Biochemist: The target is a DUF1858 domain-containing protein from Syntrophotalea, with this sequence: MKKHIINGEMKIWDVIQDYPETYGIFRQFGYPDIRKGDTAVTSHFMKLRTAAHAYHIDLDKLLEALNDAIAGHDRGACATRH

The binder is an antibody Fv, numbered sequentially along each chain, and it starts as: VH: QVQLQESGPGLVAPSQSLSITCTVSGFSLSSSTVNWVRQPPGKGLEWLGMITSYGLTAYNSALKSRLSISKDNSKSQVFLKMNSLHTDDTARYYCARLTPDDMGYWGQGTTVTVSS VL: DIVLTQSPASLSASVGETVTITCRASGNIRGLVAWYQQKQGKSPQLLVYYTSNLADGVPSRFSGSGSGTQYSLKINSLQPDDFGSYYCQHLISSPFTFGGGTKLEIK

Co-folded model of the target and the binder:
């Protein structure tokens, strides 16, 4: 159930690895491009809540956008477990 | 309980290589970043580099040509190698968890003396 | 590379006094600063992370503040156990440098 829900305790790189469709949403909210320079390094250990605080991003809105982008994943996986 | 422990050679001759092993317990290297820090006698802390959970490395720019960090997740070990040692490399060497979202856990450190 | 300048480099204070240690960054570090205490002969210990969050077990007489390029660690009502060295570190970008340290001596 919760394994398809993106939350503030997840690391940026883990989110993008699990859900590549979320990549562009971070840039839309003002986070630096994770493919470039030091941002690539820090994305491997920075949690979403930390990034939101440091870059003045509304965490609730970021999480809503990320979870909206992956809604199709949850539908298929969760239905087959029950 | 989170623990990190460094193991190194103690005394090393100039121009040789330094190898230090950090053995961790209470957490997985597949989910955490480990940093290396040194402290020369009577001086401040100097960040050397890190290895992330996914194996990405970053190094102190002044030392980058001489440093190599690697790990073995299955053995819970992180390795620091430094080539071309000089007496200025005499220091206490620490491994630690220092990234913003990890709690600050330090090993006890191991002293390395570079001397003829 | 971002350089952290700590001041003062050393200070002496009496038990019960309040002291402030500062850390100035050469570029914006966005609150990604940590403070460490190192007692003589011991490993550093985390006091404060993300500017103002106290690490577990750290007394509330320690507090951190700041933004942008200016950060401070404040110690209210100094205790004998507070003597030692204090370091700031930024975690915004590689290299994740430390400040030069502040040695606090208790009179």
């Amino acid at each position: 159930m919760k394994k398809h829900i993106i939350n503030g305790e997840m690391k940026i790189w883990d989110v993008i690895q699990d859900y590549p469709e979320t990549y562009g949403i971070f840039r839309q909210f003002g986070y630096p491009d994770i493919r470039k320079g030091d941002t690539a390094v820090t994305s491997h250990f920075m949690k979403l809540r930390t990034a939101a605080h440091a870059y003045h991003i509304d965490l609730d809105k970021l999480l809503e956008a990320l979870n909206d982008a992956i809604a199709g994943h949850d539908r298929g996986a969760c239905a087959t477990r029950h | 309980q989170v623990q990190l422990q460094e193991s190194g050679p103690g005394l090393v001759a100039p121009s040789q290589s330094l190898s230090i092993t950090c053995t961790v317990s209470g957490f997985s290297l597949s989910s955490s970043t480990v940093n290396w820090v040194r402290q020369p006698p009577g001086k401040g802390l100097e960040w050397l580099g890190m290895i992330t959970s996914y194996g990405l490395t970053a190094y102190n720019s002044a030392l980058k040509s001489r440093l190599s960090i690697s790990k073995d997740n299955s053995k819970s070990q992180v390795f620091l190698k430094m080539n071309s040692l000089h007496t200025d490399d005499t220091a206490r060497y620490y491994c630690a968890r220092l990234t913003p979202d990890d709690m600050g856990y330090w090993g006890q450190g191991t002293t390395v003396t570079v001397s003829s | 590379d971002i350089v952290l300048t700590q001041s003062p480099a050393s200070l002496s204070a009496s038990v019960g006094e309040t002291v402030t240690i500062t850390c100035r960054a050469s570029g914006n570090i966005r609150g990604l600063v940590a403070w460490y205490q190192q007692k003589q002969g011991k490993s550093p210990q985390l006091l404060v992370y993300y500017t103002s969050n106290l690490a577990d077990g750290v007394p509330s007489r320690f507090s951190g503040s700041g933004s942008g390029t200016q950060y401070s660690l404040k110690i209210n009502s100094l205790q004998p156990d507070d003597f030692g060295s204090y370091y700031c570190q930024h975690l915004i970008s590689s290299p994740f440098t430390f400040g030069g340290g502040t040695k606090l001596e208790i009179k």

How does it sit on the target?

Structural biologist: Every structure and binding outcome here is a prediction, with no measurement behind it. Heavy-chain M50, T99 and P100 gather around target F45, along with light-chain F96. In CDR-H2, heavy-chain T52, Y54 and L56 lie against target H44, and Y54 also reaches target W13 and D14. Heavy-chain D101 faces target K47, R49 and T50, while light-chain R30, L32 and Y50 follow the target helix from T50 to Y55.

Biochemist: Light-chain Y50, in CDR-L2, rests on target T50 and hydrogen-bonds to it. What does Y50A do?

Structural biologist: The variant is predicted to bind more tightly and becomes the parent. Alanine makes no lasting contact, but heavy-chain D101 now packs against target T50 and light-chain I92 against target Y55, while light-chain F96 leaves target T42. Removing the ring may let neighboring loops settle closer.

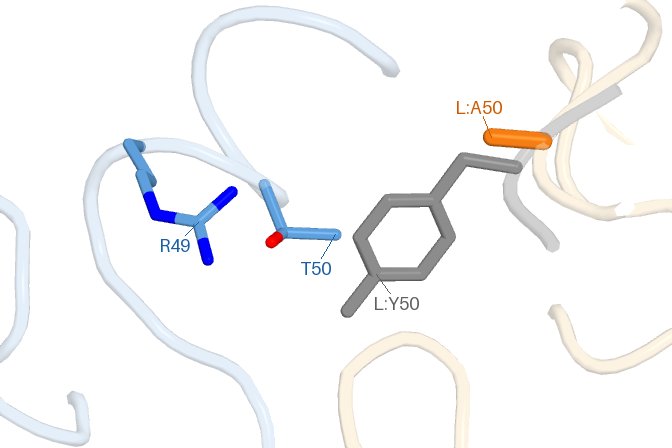
Light-chain Y50A beside target R49 and T50, with the old side chain gray, the new one orange and target residues blue. Here and below, any dashes link polar atoms that lie close in one sampled model; the text goes by what most predictions agree on, which may be fewer bonds.

Biochemist: Heavy-chain D101, in CDR-H3, touches target K47, hydrogen-bonds to T50 and forms a salt bridge with R49. What about D101Y?

Structural biologist: It is far less likely to bind, by the model, so aspartate stays. No reliable pose emerges. Plausibly, a small acid suits this basic patch much better than a bulky neutral ring does.

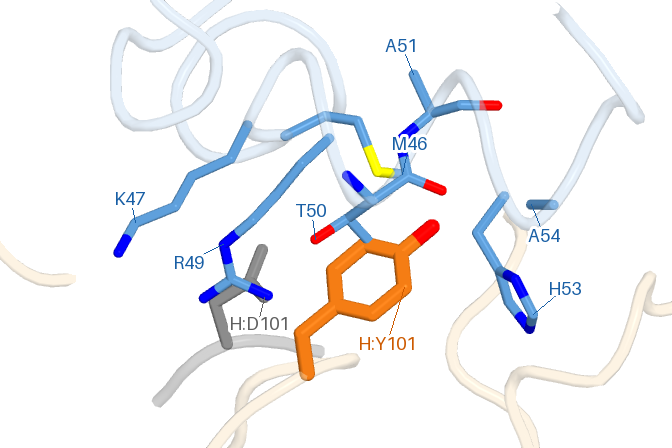
Heavy-chain D101Y laid onto the parent's pose, near target K47, R49 and T50.

Biochemist: Heavy-chain T99 in CDR-H3 touches target F45, and light-chain I92 in CDR-L3 touches target Y55. How do T99L and I92V fare together?

Structural biologist: The pair is predicted to be tolerated, with no real gain, and is not kept. Leucine still meets target F45, while valine gives up target Y55 and hydrogen-bonds through its backbone to target T42. Both changes could be neutral, or they could offset each other.

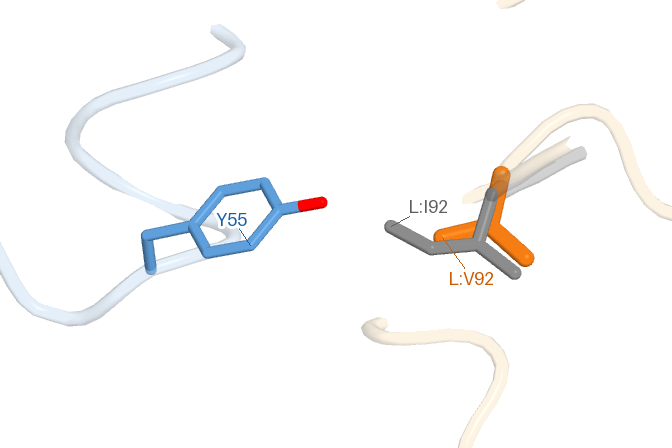
Light-chain I92V with target Y55.

Biochemist: And heavy-chain T99W alone, at that same spot against target F45?

Structural biologist: That underperforms in silico, so threonine remains. Tryptophan loses target F45 and only grazes T50. Heavy-chain D101 lets go of target T50 and gains a salt bridge to K11; light-chain I92 leaves target Y55, and light-chain F96 regains target T42. The indole probably takes too much room and shifts the loop.

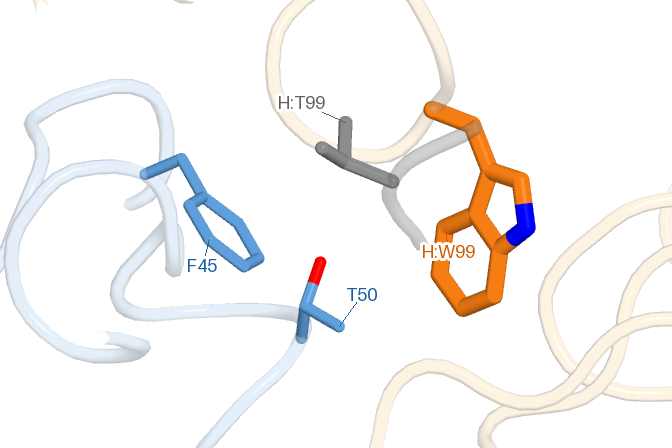
Heavy-chain T99W with target F45 and T50.

Biochemist: Heavy-chain L56, in CDR-H2, lies across target V41 and H44. What happens with L56T?

Structural biologist: The change is predicted to be advantageous and is carried forward. Threonine keeps target H44 and releases V41. Elsewhere, heavy-chain Y54 gains target Q17, heavy-chain P100 gains target M46, and light-chain F96 gains target T42. A short, branched side chain may allow a closer fit along this helix.

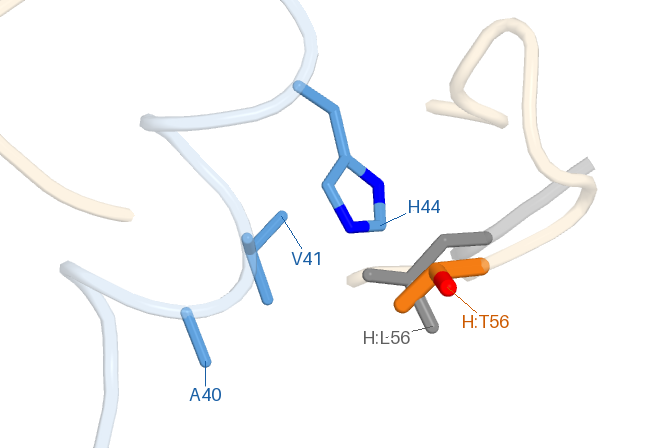
Heavy-chain L56T with target A40, V41 and H44.

Biochemist: Heavy-chain Y54 now contacts target W13, Q17 and H44 and hydrogen-bonds to D14. Light-chain L32, in CDR-L1, touches target M46 and A54. What of Y54S with L32F?

Structural biologist: This variant is predicted to bind far more weakly and is dropped. Serine touches target W13 and hydrogen-bonds to H44, but loses D14 and Q17. Phenylalanine adds target T50, while heavy-chain T56 comes off target H44 and light-chain R30 loses its packing on target A54. Losing the tyrosine is a plausible cost, though either change could be responsible.

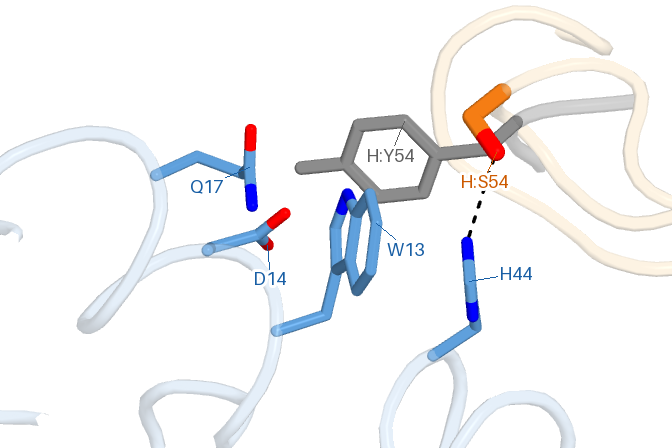
Heavy-chain Y54S with target W13, D14, Q17 and H44.

Biochemist: Light-chain R30, also in CDR-L1, lies against target A54 and Y55 and hydrogen-bonds to the A54 backbone. How does R30L compare?

Structural biologist: By the model it is less likely to bind, so the parent stands. The antibody adopts a different pose, with leucine on target T50. Arginine's long reach and hydrogen-bonding tip, both missing in leucine, may help set the orientation.

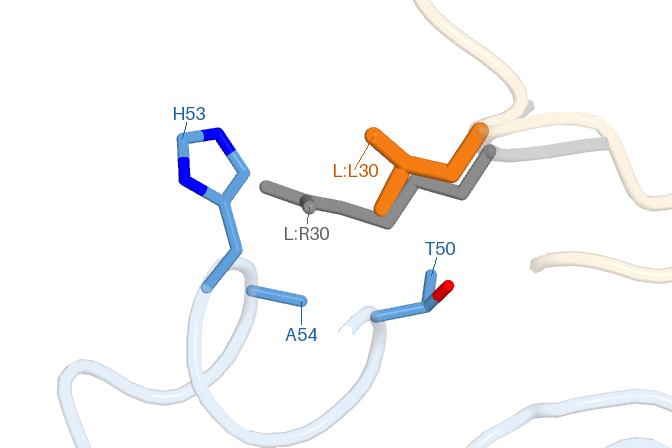
Light-chain R30L with the parent laid onto the new pose, near target T50, H53 and A54.

Biochemist: Back to heavy-chain Y54, with its ring among target W13, Q17 and H44 and its bond to D14. What does Y54W give?

Structural biologist: It performs about the same in silico, and tyrosine stays. Tryptophan preserves all those contacts, including the hydrogen bond. That makes chemical sense, since both side chains combine an aromatic face with a hydrogen-bond donor.

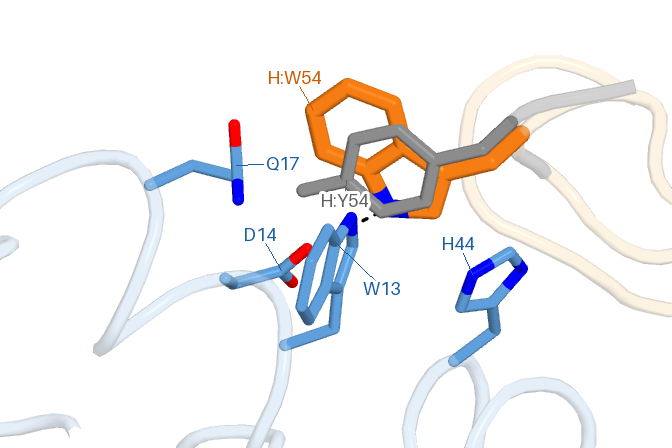
Heavy-chain Y54W with target W13, D14, Q17 and H44.

Biochemist: And heavy-chain Y54F, in the same surroundings?

Structural biologist: That is predicted to be very damaging and is discarded. The ring still meets target W13 and Q17, but loses D14 and H44. Heavy-chain T52 loses its hydrogen bond to target H44 and heavy-chain T56 its packing there, although light-chain S94 gains a bond to target D38. The missing hydroxyl seems to have helped position the whole of CDR-H2.

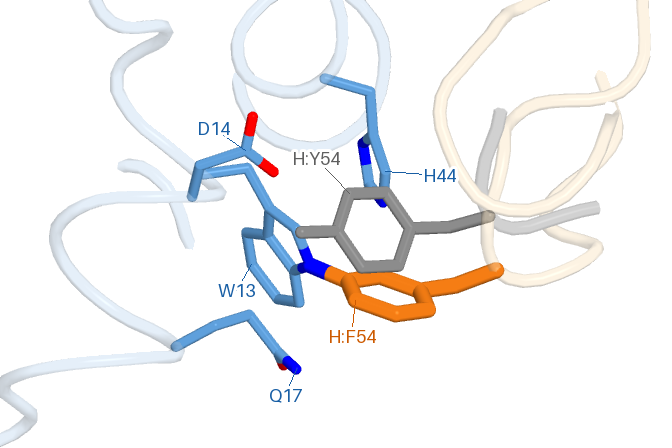
Heavy-chain Y54F with target W13, D14, Q17 and H44.

Biochemist: In this parent, heavy-chain D101 sits against target K47 and T50 and hydrogen-bonds to T50. What about D101Q?

Structural biologist: The variant underperforms badly in silico, so aspartate is retained. There is no trustworthy pose to inspect. Glutamine is polar, but longer and uncharged; taken with the tyrosine result, this suggests that the site favors negative charge, short reach or both.

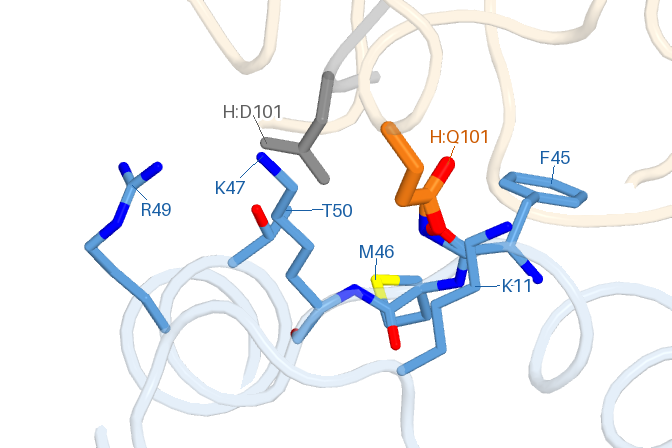
Heavy-chain D101Q with target K11, K47, R49 and T50.

Biochemist: Heavy-chain T56 leans on target H44. What does T56Q do there?

Structural biologist: Predicted binding is much weaker, and threonine stays. Glutamine keeps the contact with target H44 and even adds a hydrogen bond, but heavy-chain Y54 loses target Q17 and heavy-chain P100 loses target M46. Both contacts arrived with threonine, so the longer side chain may undo that closer fit.

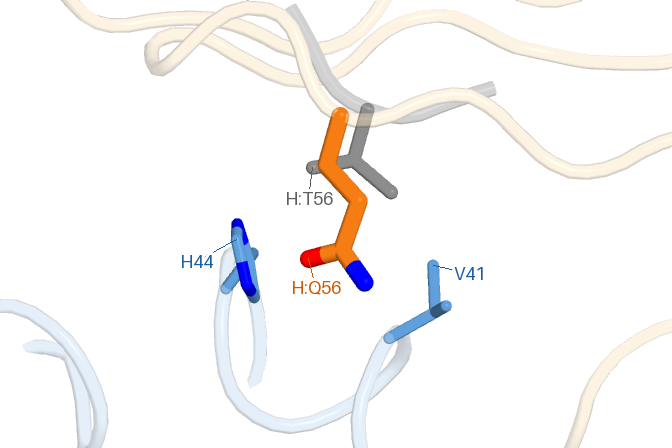
Heavy-chain T56Q with target V41 and H44.

Biochemist: How about heavy-chain Y54V, replacing the tyrosine that spans target W13, D14, Q17 and H44?

Structural biologist: The model makes it far less likely to bind, and it is set aside. Valine reaches only target H44, while heavy-chain T52 loses its bond to that histidine, heavy-chain T56 slips off it, and heavy-chain P100 leaves target M46. A small hydrophobe apparently supplies neither the broad surface nor the donor.

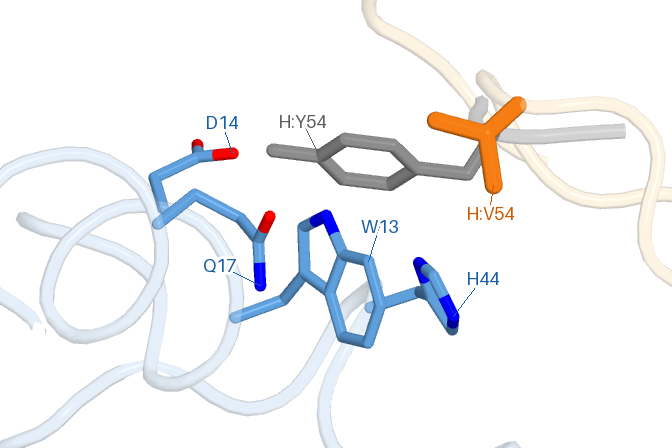
Heavy-chain Y54V with target W13, D14, Q17 and H44.

Biochemist: Light-chain L32 contacts target M46 and A54. What is the outcome of L32T?

Structural biologist: It is predicted to be severely damaging, so leucine remains. The complex cannot be placed with confidence, leaving no contacts to explain the result. Threonine may be too short and polar for the nonpolar surface of a methionine and an alanine.

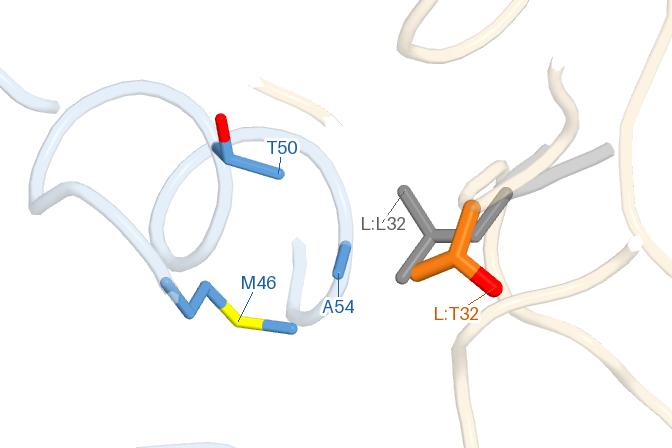
Light-chain L32T with target M46, T50 and A54.

Biochemist: Neither heavy-chain T57 in CDR-H2 nor light-chain L91 in CDR-L3 touches the target consistently. What happens with T57I and L91F together?

Structural biologist: This variant outperforms the parent in silico and replaces it, carrying both changes. Phenylalanine reaches target F45, while isoleucine still makes no regular contact. Heavy-chain D101 gains a hydrogen bond to the backbone of target K47, and light-chain F96 adds target V41. Better aromatic packing around target F45 is an attractive explanation, but neither change is seen alone, so the credit cannot be assigned.

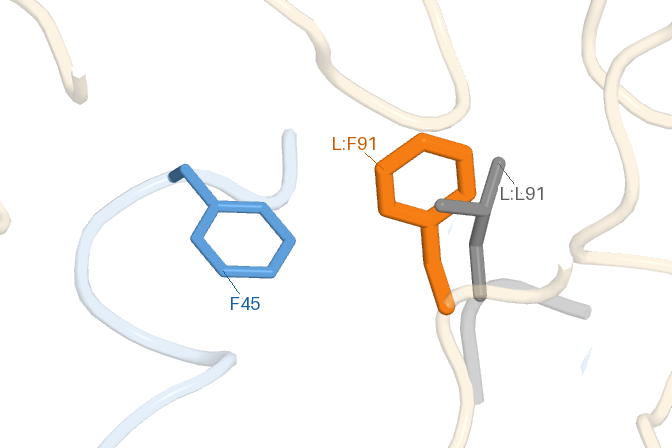
Light-chain L91F with target F45.

Biochemist: In the new parent, heavy-chain Y54 still meets target W13, Q17 and H44 and bonds to D14. How does Y54F fare here?

Structural biologist: It is predicted to bind more weakly, though the penalty is smaller than before, and tyrosine is kept. Phenylalanine holds target W13 and H44 but loses Q17 and D14, and heavy-chain T56 again leaves target H44. The bond to target D14 disappears in both backgrounds, which strengthens the case for a donor.

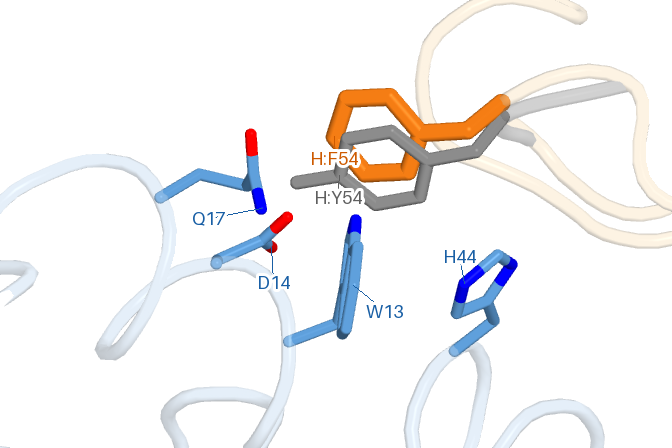
Heavy-chain Y54F with target W13, D14, Q17 and H44.

Biochemist: Heavy-chain T99 now only brushes target F45, and light-chain L32 still rests on target M46 and A54. What about T99V with L32W?

Structural biologist: Together they are much less likely to bind, by the model, and neither is adopted. No dependable pose comes out. Valine is close to threonine in shape, so crowding by tryptophan is my first suspicion, but the pair cannot establish that.

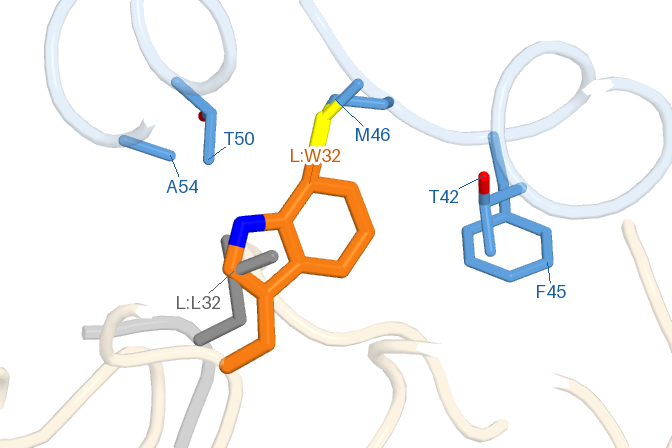
Light-chain L32W with target F45, M46, T50 and A54.

Biochemist: Heavy-chain T56 touches target H44, and heavy-chain P100, in CDR-H3, touches target F45. What do T56L and P100I do?

Structural biologist: They underperform in silico, leaving the parent in place. Leucine contacts target V41 and H44, as at the start. Isoleucine loses target F45 and just skims T50, and heavy-chain T33 also loses its contact with target F45. Proline may shape the loop around that ring, although reversing the earlier change at position 56 could itself explain the decline.

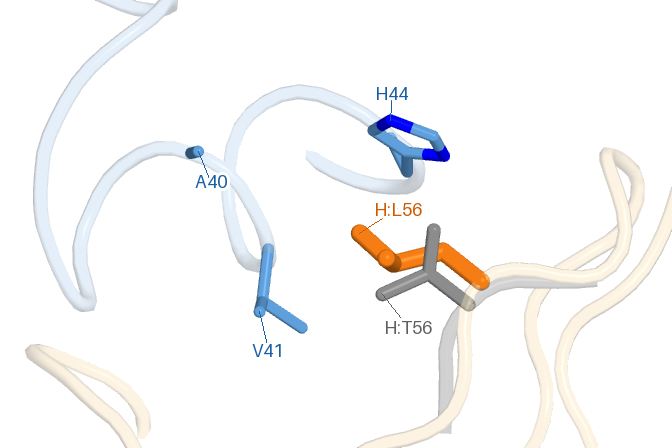
Heavy-chain T56L with target A40, V41 and H44.

Biochemist: Heavy-chain D102, in CDR-H3, packs against target K47 and forms a salt bridge with it. What if D102Y is combined with heavy-chain T56N, at the target H44 contact?

Structural biologist: The combination is predicted to be highly damaging and is not taken up. Tyrosine still touches target K47 but cannot pair with its charge, and asparagine makes only glancing contact with target A40, V41 and H44. Heavy-chain M50 and A58 gain target V41, but heavy-chain T33 leaves target F45, and heavy-chain T52 and Y54 lose their hydrogen bonds to target H44 and D14. The cause could be the lost salt bridge, a displaced CDR-H2 or both.

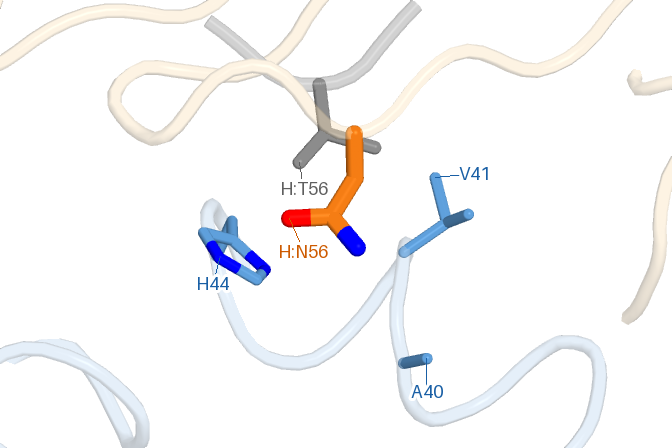
Heavy-chain T56N with target A40, V41 and H44.

Biochemist: Which design comes out best overall?

Structural biologist: The one with heavy-chain L56T and T57I and light-chain Y50A and L91F. It far outperforms the starting design in silico, and its interface is modelled with confidence. Its sequence is: VH: QVQLQESGPGLVAPSQSLSITCTVSGFSLSSSTVNWVRQPPGKGLEWLGMITSYGTIAYNSALKSRLSISKDNSKSQVFLKMNSLHTDDTARYYCARLTPDDMGYWGQGTTVTVSS VL: DIVLTQSPASLSASVGETVTITCRASGNIRGLVAWYQQKQGKSPQLLVYATSNLADGVPSRFSGSGSGTQYSLKINSLQPDDFGSYYCQHFISSPFTFGGGTKLEIK

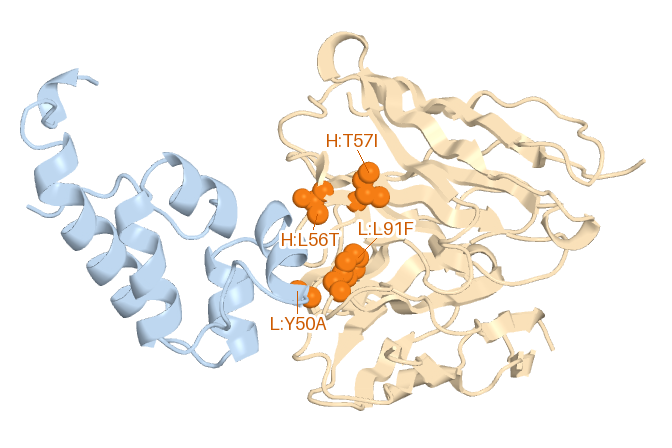
The whole final complex, with the target pale blue, the binder pale orange and side chains that differ from the start as orange spheres.

Biochemist: So what does this target want from a binder?

Structural biologist: The predictions favor a snug, largely nonpolar enclosure for target F45, built from heavy-chain T33, M50 and P100 and light-chain F91 and F96. Heavy-chain position 54 does best with tyrosine or tryptophan, a ring that covers target W13 and H44 while donating a hydrogen bond to D14. Next to it, compact threonine is preferred at heavy-chain position 56.

The basic patch at target K47 and R49 favors aspartate at heavy-chain position 101 and possibly 102, which changes only in a pair. Around target A54, the predictions favor light-chain R30 for its backbone hydrogen bond and a medium hydrophobe, light-chain L32, for packing. At light-chain position 50, near target T50, alanine does better than tyrosine.

On the heavy chain, the predictions argue against removing the donor at 54, lengthening 56, putting tryptophan at 99 or replacing the acid at 101; on the light chain, against a small polar residue at 32. Judge each change by the whole interface, because a variant can lose a hydrogen bond and improve in silico, or gain one and fall far behind.